Side-chain changes in a minibinder against D-aminoacyl-tRNA deacylase

The target is D-aminoacyl-tRNA deacylase from Azobacteroides pseudotrichonymphae genomovar. CFP2.

Target sequence: MRVVIQRVLKASVTINHQLKSSIGQGLLIFLGIEENDKQEDIDFLVKKIVNLRIFNDNKGAMNRSLLDIEGELLCVSQFTLFASTKKGNRPSYIRASKSEKAIPLYEKFCATISSAMSKIIQTGTFKTNMKIKLINDGPVTICIDSKNRE

Starting binder sequence: GADDRRAKQAARFRLADEDGDPAAFVRLRVTLKDGKISKSAEVKNESPGASVKVSASAKVEDGAVTATFNIAYYENGELEFSQTIEQTRPLR

Modelled complex:
């Protein structure tokens, strides 16, 4: 299971010209679900995401986590490919799950991270034509692969 | 500023068909350097009948760069997937 994490001042999803979801300061997450993903992959990513110290403290140093700033989260499921950090010497192929297998895992990921944050998170809609808007904070972009723990 | 050579924004898509086989690879990039905007697109169709329509653009307004990435994926002439990503990065 792979995530691309973007630190944002704002993010939103619009579907059919209507605002579906929006957040302020926090994280926009692009979630890539792979054929053999399980709850263990979700648990690893969720723990990593909510505890990453990528938000600035009062001195401008990145010493605060999403939990520390009580930030918001927008999660979208997407086939967005970035070069793999562990296998950056060669192209990485993301093997996408079919919709019927991916939707339950996407929902489990969202429920798990919402519980870890003690917050309702915002989501897109699976397999829709989304317009995604964001204002980067930084920028700060982090890529994590649950099957290549780096 | 000194960091404007690092003001690049990218969108990458690896699209699979319903069987999970590779259908297309797309890489869109926008770079701001010394006030100049450069754009590039890399598209590789990996299956018969696959076609991709892409665009990338950027503008600088109010001390920020906004990049817009569009992708539309067609299989046998029918639209299967489309997405727009609009990403704004404040300049320092």
């Amino acid at each position: 299971m792979r995530v691309v994490i973007q630190r944002v001042l704002k993010a939103s999803v619009t579907i059919n010209h209507q605002l579906k979801s929006s957040i302020g300061q926090g994280l926009l997450i692009f979630l890539g679900i792979e054929e053999n993903d399980k709850q263990e992959d979700i648990d690893f990513l969720v723990k990593k995401i909510v505890n990453l110290r990528i938000f600035n403290d009062n001195k401008g140093a990145m010493n605060r986590s999403l939990l520390d700033i009580e930030g918001e989260l927008l999660c979208v499921s997407q086939f967005t490919l970035f070069a793999s950090t562990k296998k950056g010497n060669r192209p990485s192929y993301i093997r996408a799950s079919k919709s019927e297998k991916a939707i339950p895992l996407y929902e489990k990921f969202c429920a798990t991270i919402s519980s870890a944050m003690s917050k309702i998170i915002q989501t897109g809609t699976f397999k829709t034509n989304m317009k995604i808007k964001l204002i980067n904070d930084g920028p700060v972009t982090i890529c994590i692969d649950s099957k290549n723990r780096e | 500023g000194a960091d404007d050579r690092r003001a690049k924004q990218a969108a990458r898509f690896r699209l699979a068909d319903e069987d999970g086989d590779p259908a297309a690879f797309v890489r869109l990039r926008v770079t701001l350097k010394d006030g100049k905007i450069s754009k590039s697109a890399e598209v590789k169709n990996e299956s018969p009948g696959a076609s991709v329509k892409v665009s990338a653009s950027a503008k600088v307004e109010d001390g920020a760069v906004t990049a817009t990435f569009n992708i539309a994926y067609y299989e046998n002439g029918e639209l299967e997937f489309s997405q727009t990503i609009e990403q704004t990065r404040p300049l320092r």

All structures and outcomes described here are computed predictions, and none is an experimental measurement.

The binder is first modified through R14F+I85A, and its predicted affinity falls sharply. In the starting design, R14 on the binder's first strand grazes target F79 and L81, while I85 on its sixth strand lightly touches target I132 and L134. The variant has no reliable modelled placement. Alanine may leave a hydrophobic patch uncovered, but the two changes cannot be separated.

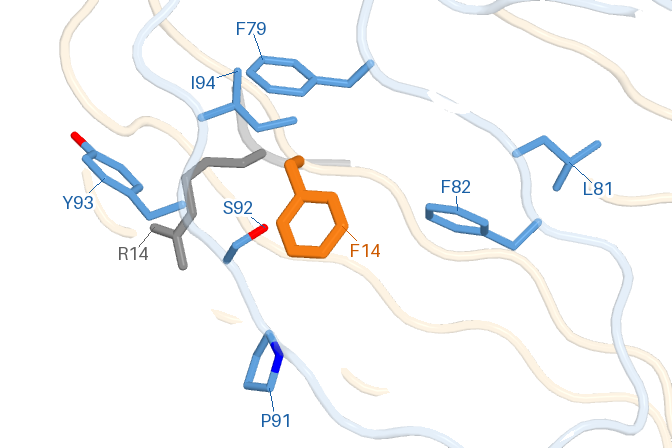
R14F is shown near target F79, L81 and Y93, with the old side chain in gray, the new one in orange and target residues in blue. Only one of the repeated predictions is pictured each time, with dashes for its possible hydrogen bonds; the text counts only contacts that most of the models share.

Swapped into the starting design, E18Q+S82Q+E86L greatly impairs predicted binding and leaves the binder's position uncertain. Its loop residue E18 only brushes target K98, but S82 hydrogen-bonds to target N129, and E86 pairs its backbone with target I132 and L134 while resting against K133. A longer side chain at 82 or the lost charge at 86 could disturb this pairing of strands.

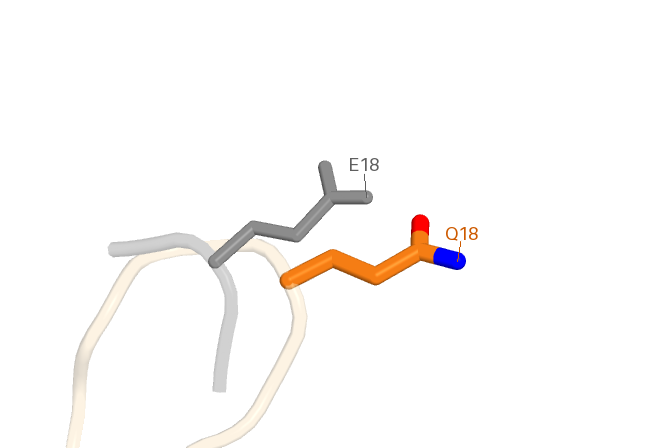
E18Q is laid onto the earlier pose, with no target residue close enough to be drawn.

With F13Y+Q83D in place, the binder is predicted to fall far short of the starting design, and no dependable complex emerges. Binder F13 has only marginal contact with target F79 and T80, whereas Q83 hydrogen-bonds to target Q78 and lies against I132. Aspartate is shorter and puts a charge beside that hydrophobic residue, a plausible cost, although F13Y may contribute.

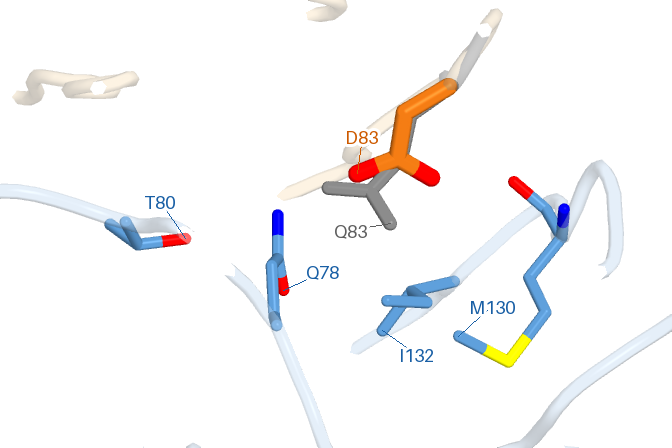
Q83D is laid onto the earlier pose near target Q78, T80, M130 and I132.

For F25W+E86P, predicted binding deteriorates severely, with no settled binding mode. F25, on the binder's second strand, makes no lasting target contact, while E86 bonds through its backbone to target I132 and L134. Proline lacks the amide hydrogen that strand pairing requires, which makes it the likelier cause.

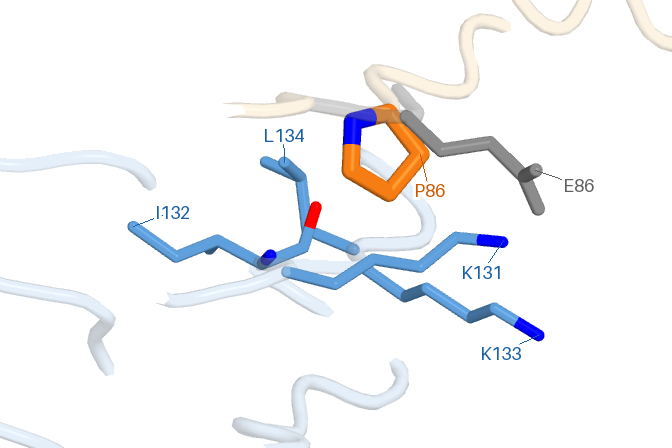
E86P is laid onto the earlier pose beside target K131 to L134.

The predicted outcome for R14K+F81P+Q87F, relative to the starting design, is a large loss. Binder R14 and F81 meet the target only lightly, F81 at N129, but Q87 hydrogen-bonds to target Q6 and contacts L134 and N136. Phenylalanine cannot make that bond, and proline may distort the sixth strand. The variant cannot be placed with confidence, so both explanations remain inferences.

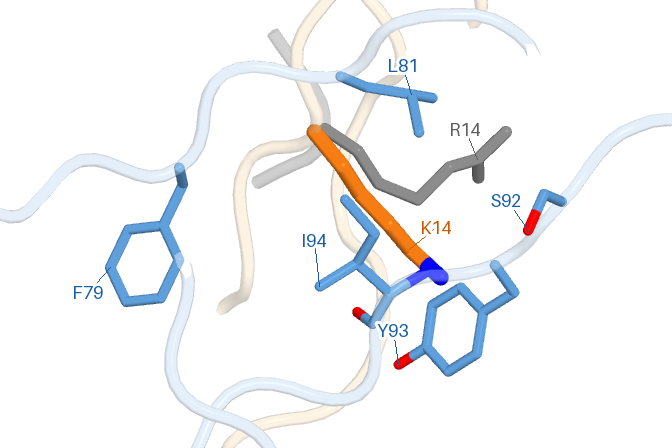
R14K is laid onto the earlier pose near target F79, L81 and Y93.

Through G20A+Q83I+I85R, the binder's predicted affinity drops steeply and its placement becomes unreliable. Its loop residue G20 originally skims target Y93 and R95. Isoleucine at 83 gives up the hydrogen bond to target Q78, and arginine at 85 brings a charge toward target I132 and L134, whose hydrocarbon side chains would be poor partners for it.

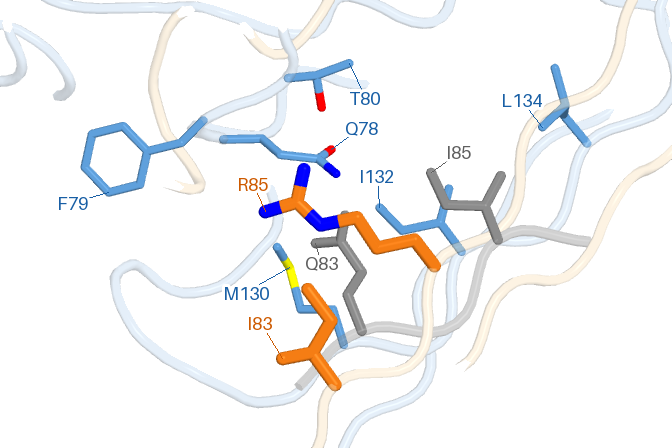
Q83I+I85R is laid onto the earlier pose near target Q78, M130, I132 and L134.

Introduced alone into the starting design, E86Q greatly weakens predicted binding, leaving no trustworthy pose. Glutamine is close to glutamate in size and could make the same backbone bonds to target I132 and L134. The result therefore suggests that the negative charge matters, probably because target K133 lies alongside. Leucine and proline at this position also lack that charge.

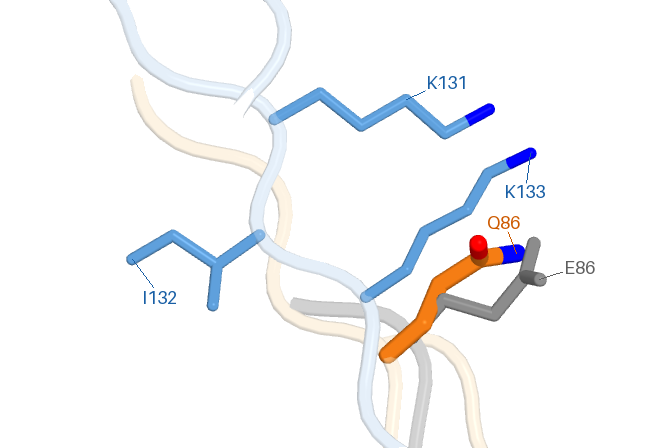
E86Q is laid onto the earlier pose beside target K131, I132 and K133.

Carrying E86W+T88W+R89I, the binder performs far below the starting design in the prediction and finds no convincing position. Binder T88 extends the backbone pairing to target L134 and N136 and lies against I135, while R89 contacts target P139. The tryptophans may crowd this face of the paired strands, but losing the acid at 86 could be explanation enough.

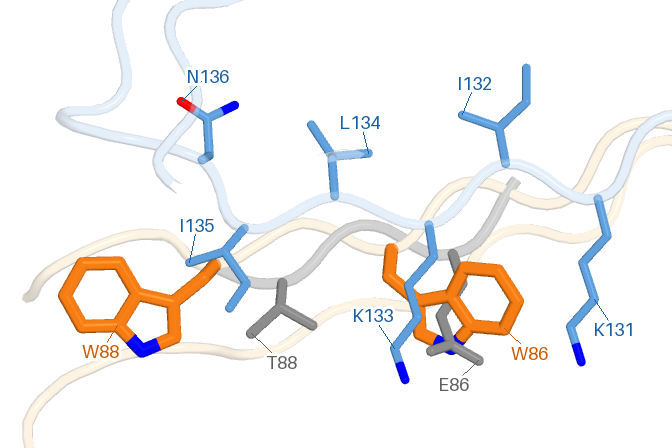
E86W+T88W is shown along target K131 to N136.

With R14T+R89Q, predicted binding improves. Whereas binder R14 only grazed the target, T14 forms backbone hydrogen bonds with target T80 and L81 and nestles against L81. Binder Q89 keeps the contact with target P139 and adds hydrogen bonds to N136 and the backbone of G138. Threonine favors strand geometry and may help the first strand engage, though either change could account for the gain. Both are carried forward in what becomes the best design so far.

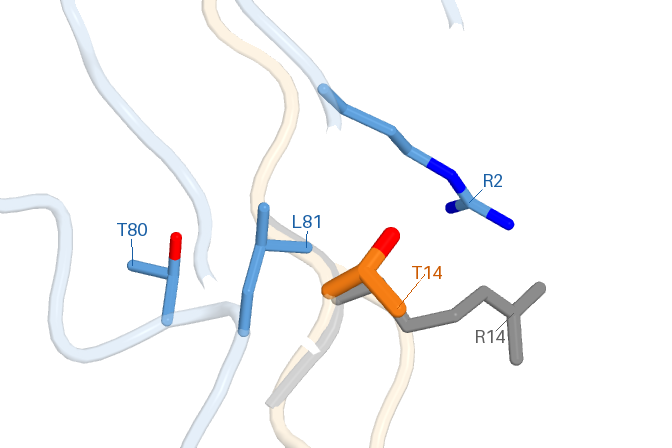
R14T is shown near target R2, T80 and L81, with the old binder laid onto the new pose.

Against the best design so far, the predicted result of L15N+E80G+E86K is a heavy loss, with no well-defined complex. Binder L15 lightly touches target F79 and T80, and E80 has no persistent contact, although glycine there could loosen the sixth strand. Lysine at 86 sets a positive charge beside target K133, consistent with the inferred preference for an acid.

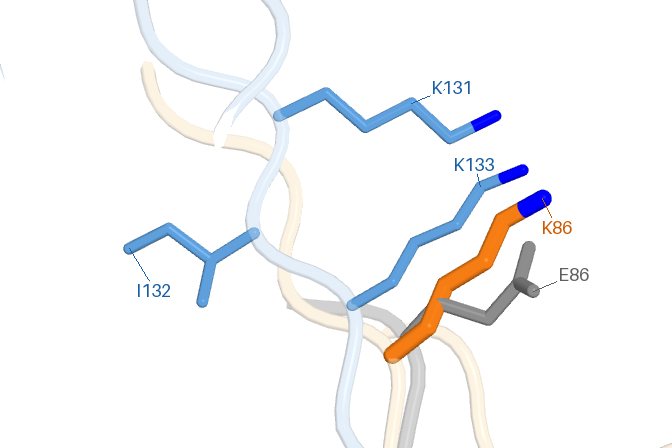
E86K is laid onto the earlier pose beside target K131, I132 and K133.

When the binder is modified through E86Q+Q87R, its predicted affinity falls far below that of the best design so far, and its pose is unresolved. Binder Q87 lies against target L134 and N136, where arginine may fit poorly. However, E86Q was already very damaging alone in the starting design, so little can be concluded about Q87R.

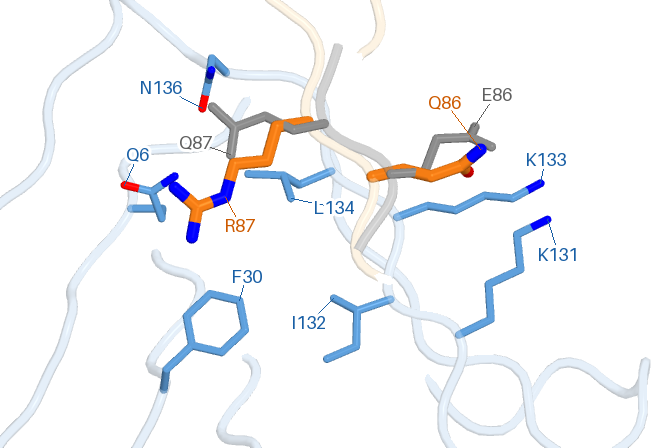
E86Q+Q87R is laid onto the earlier pose near target Q6, K133, L134 and N136.

Swapped into the best design so far, E18Q+E80L leaves predicted binding about the same. Binder E18 rests against target R95, whereas Q18 merely brushes K98, and position 80 has no regular contact in either form. The pose moves, bringing binder F25 against target P91 and drawing T14 away from target L81. These differences may cancel, and neither change is kept.

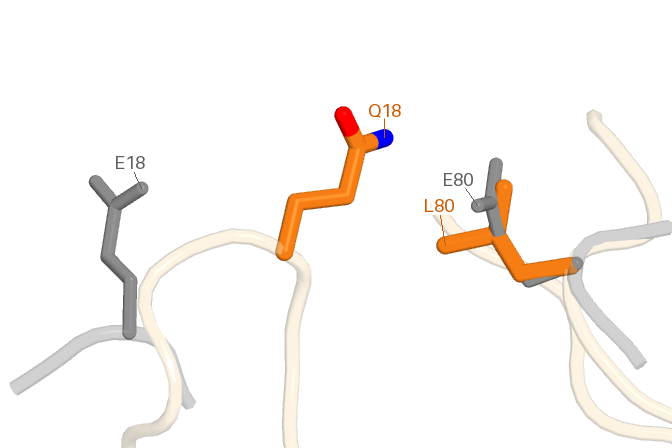
E18Q+E80L is shown with the old binder laid onto the new pose and no target residue close enough to be drawn.

With Q83M in place, the binder is predicted to outperform the best design so far. Binder Q83 by now contacts only target I132, while methionine reaches F30 and L81 as well. Its long, flexible, nonpolar side chain appears to suit this hydrophobic cluster, which the shorter aspartate and branched isoleucine may fill less well. The binder also repositions: R12 gains hydrogen bonds to the backbone of target S84 and K86, while binder T14 and F81 lose their packing against target L81 and F79, respectively. Q83M is carried forward.

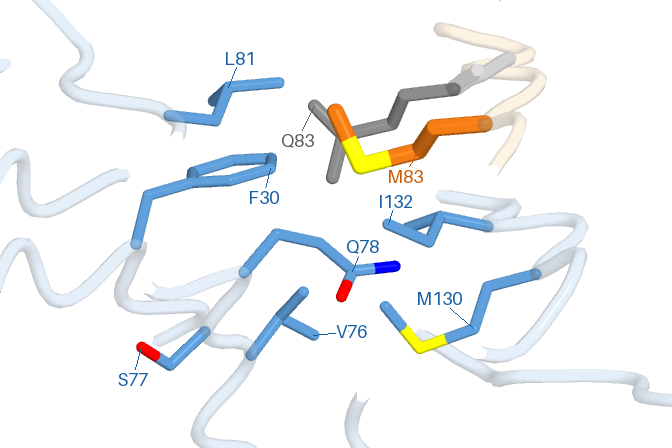
Q83M is shown among target F30, Q78, L81, M130 and I132.

For D21N+I85Y+P90L, predicted binding improves on the best design so far. Binder I85 contacts target F30, but Y85 also covers I132 and L134 and hydrogen-bonds to Q6. A ring with a polar tip seems well matched to a hydrophobic patch bordered by glutamine, offering what neither alanine nor arginine combines. Binder N21 gives up the salt bridge from D21 to target R95 and only skims Y93 and I94, while L90, like P90, meets target I135.

Elsewhere, binder F13 and T14 settle against target F30 and I94, respectively, and E86 forms a salt bridge with target K133, although hydrogen bonds from binder D19 and R27 to the target disappear. Tyrosine is a plausible source of the gain but is not tested alone, and all three changes are retained.

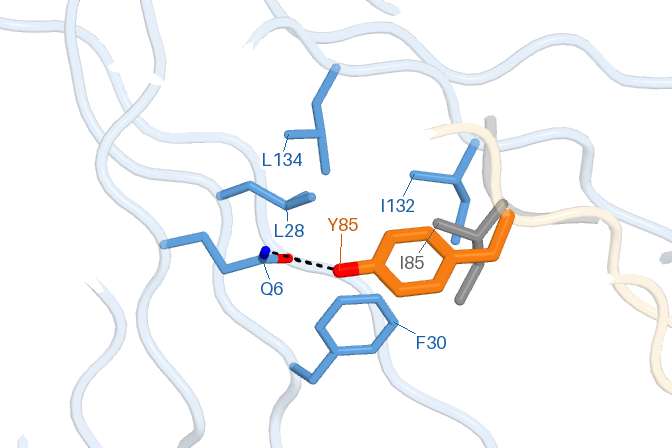
I85Y is shown among target Q6, L28, F30, I132 and L134.

The predicted outcome for R12Q+G20L+M83L, compared with the best design so far, is a loss. Binder Q12 keeps none of the contacts that R12 makes with target S84 and K86. Binder G20 bonds through its backbone to target A96, but in the displaced pose L20 lies elsewhere, against target R2, V3, V4, F30, G32 and Q78. Binder L83 keeps target I132 but exchanges F30 and L81 for F79 and M130, and F13 loses its hold on target F30, L81 and A83. The new contacts apparently fail to compensate, though no single change can be blamed.

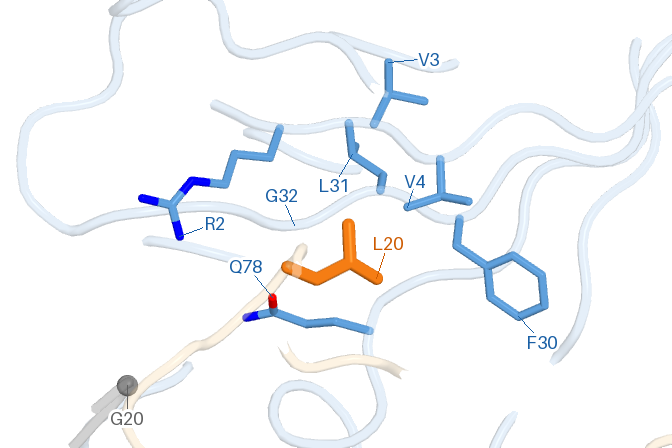
G20L is shown near target R2, V3, V4, F30 and Q78, with the old binder laid onto the new pose.

The binder is modified through R12Y, and its predicted affinity holds roughly steady. Tyrosine preserves the backbone pairing with target S84 and lies along S84, T85 and K86. The hydrogen bond to the backbone of target K86 is lost, as is the contact between binder P22 and target Y93. Position 12 thus seems not to need a positive charge, but the change is not adopted.

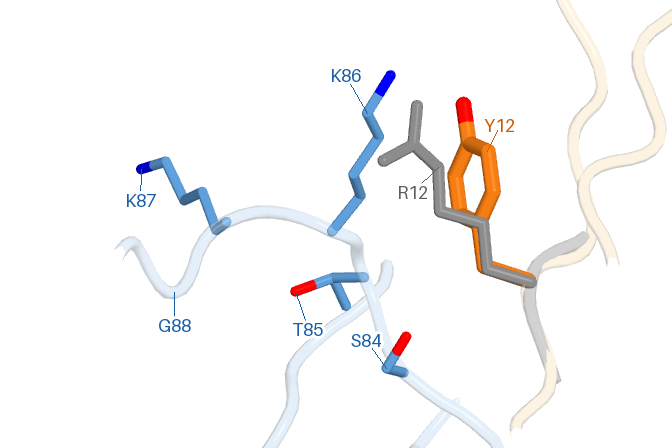
R12Y is shown beside target residues S84 to G88.

The best design overall combines R14T+D21N+Q83M+I85Y+R89Q+P90L. It is predicted to bind far better than the starting design, and its interface is modelled with confidence.

Final binder sequence: GADDRRAKQAARFTLADEDGNPAAFVRLRVTLKDGKISKSAEVKNESPGASVKVSASAKVEDGAVTATFNIAYYENGELEFSMTYEQTQLLR

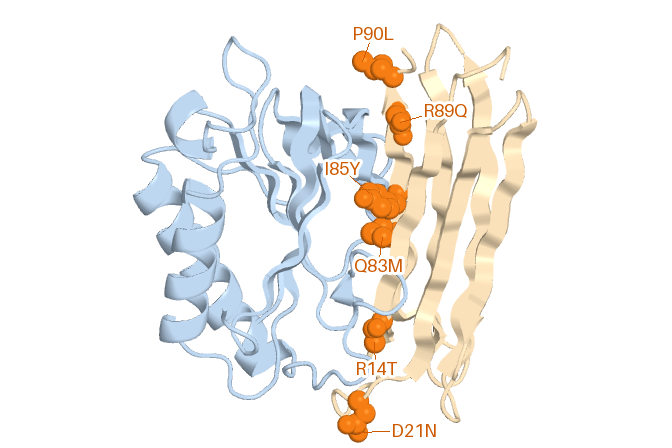
The whole final complex is shown with the target in pale blue, the binder in pale orange and the side chains that differ from the start as orange spheres.

The predictions favor a binder that engages this target through two strands. Binder S82 to T88 runs along target N129 to N136, with T84, E86 and T88 making the backbone pairing. On the first strand, binder R12, T14 and A16 pair with target S84, F82 and T80, respectively, and the following loop meets target A96 through G20 and target Y93 and I94 through P22. Between the strands, target F30, L81, I132 and L134 call for nonpolar cover, supplied by binder F13, a flexible methionine at 83 and a tyrosine at 85 that also bonds to target Q6.

The clearest charge preference is for glutamate at binder 86, beside target K133. The favored design also has a small, strand-forming threonine at 14, serine at 82 for target N129 and glutamine at 87 for target Q6 and N136, although none is tested in isolation. Position 12 accepts arginine or tyrosine. Above all, the predictions discourage removing the acid at 86. On the weaker evidence of combined changes, they also discourage proline in the sixth strand, charged residues at 83 or 85, and a bulky replacement for G20.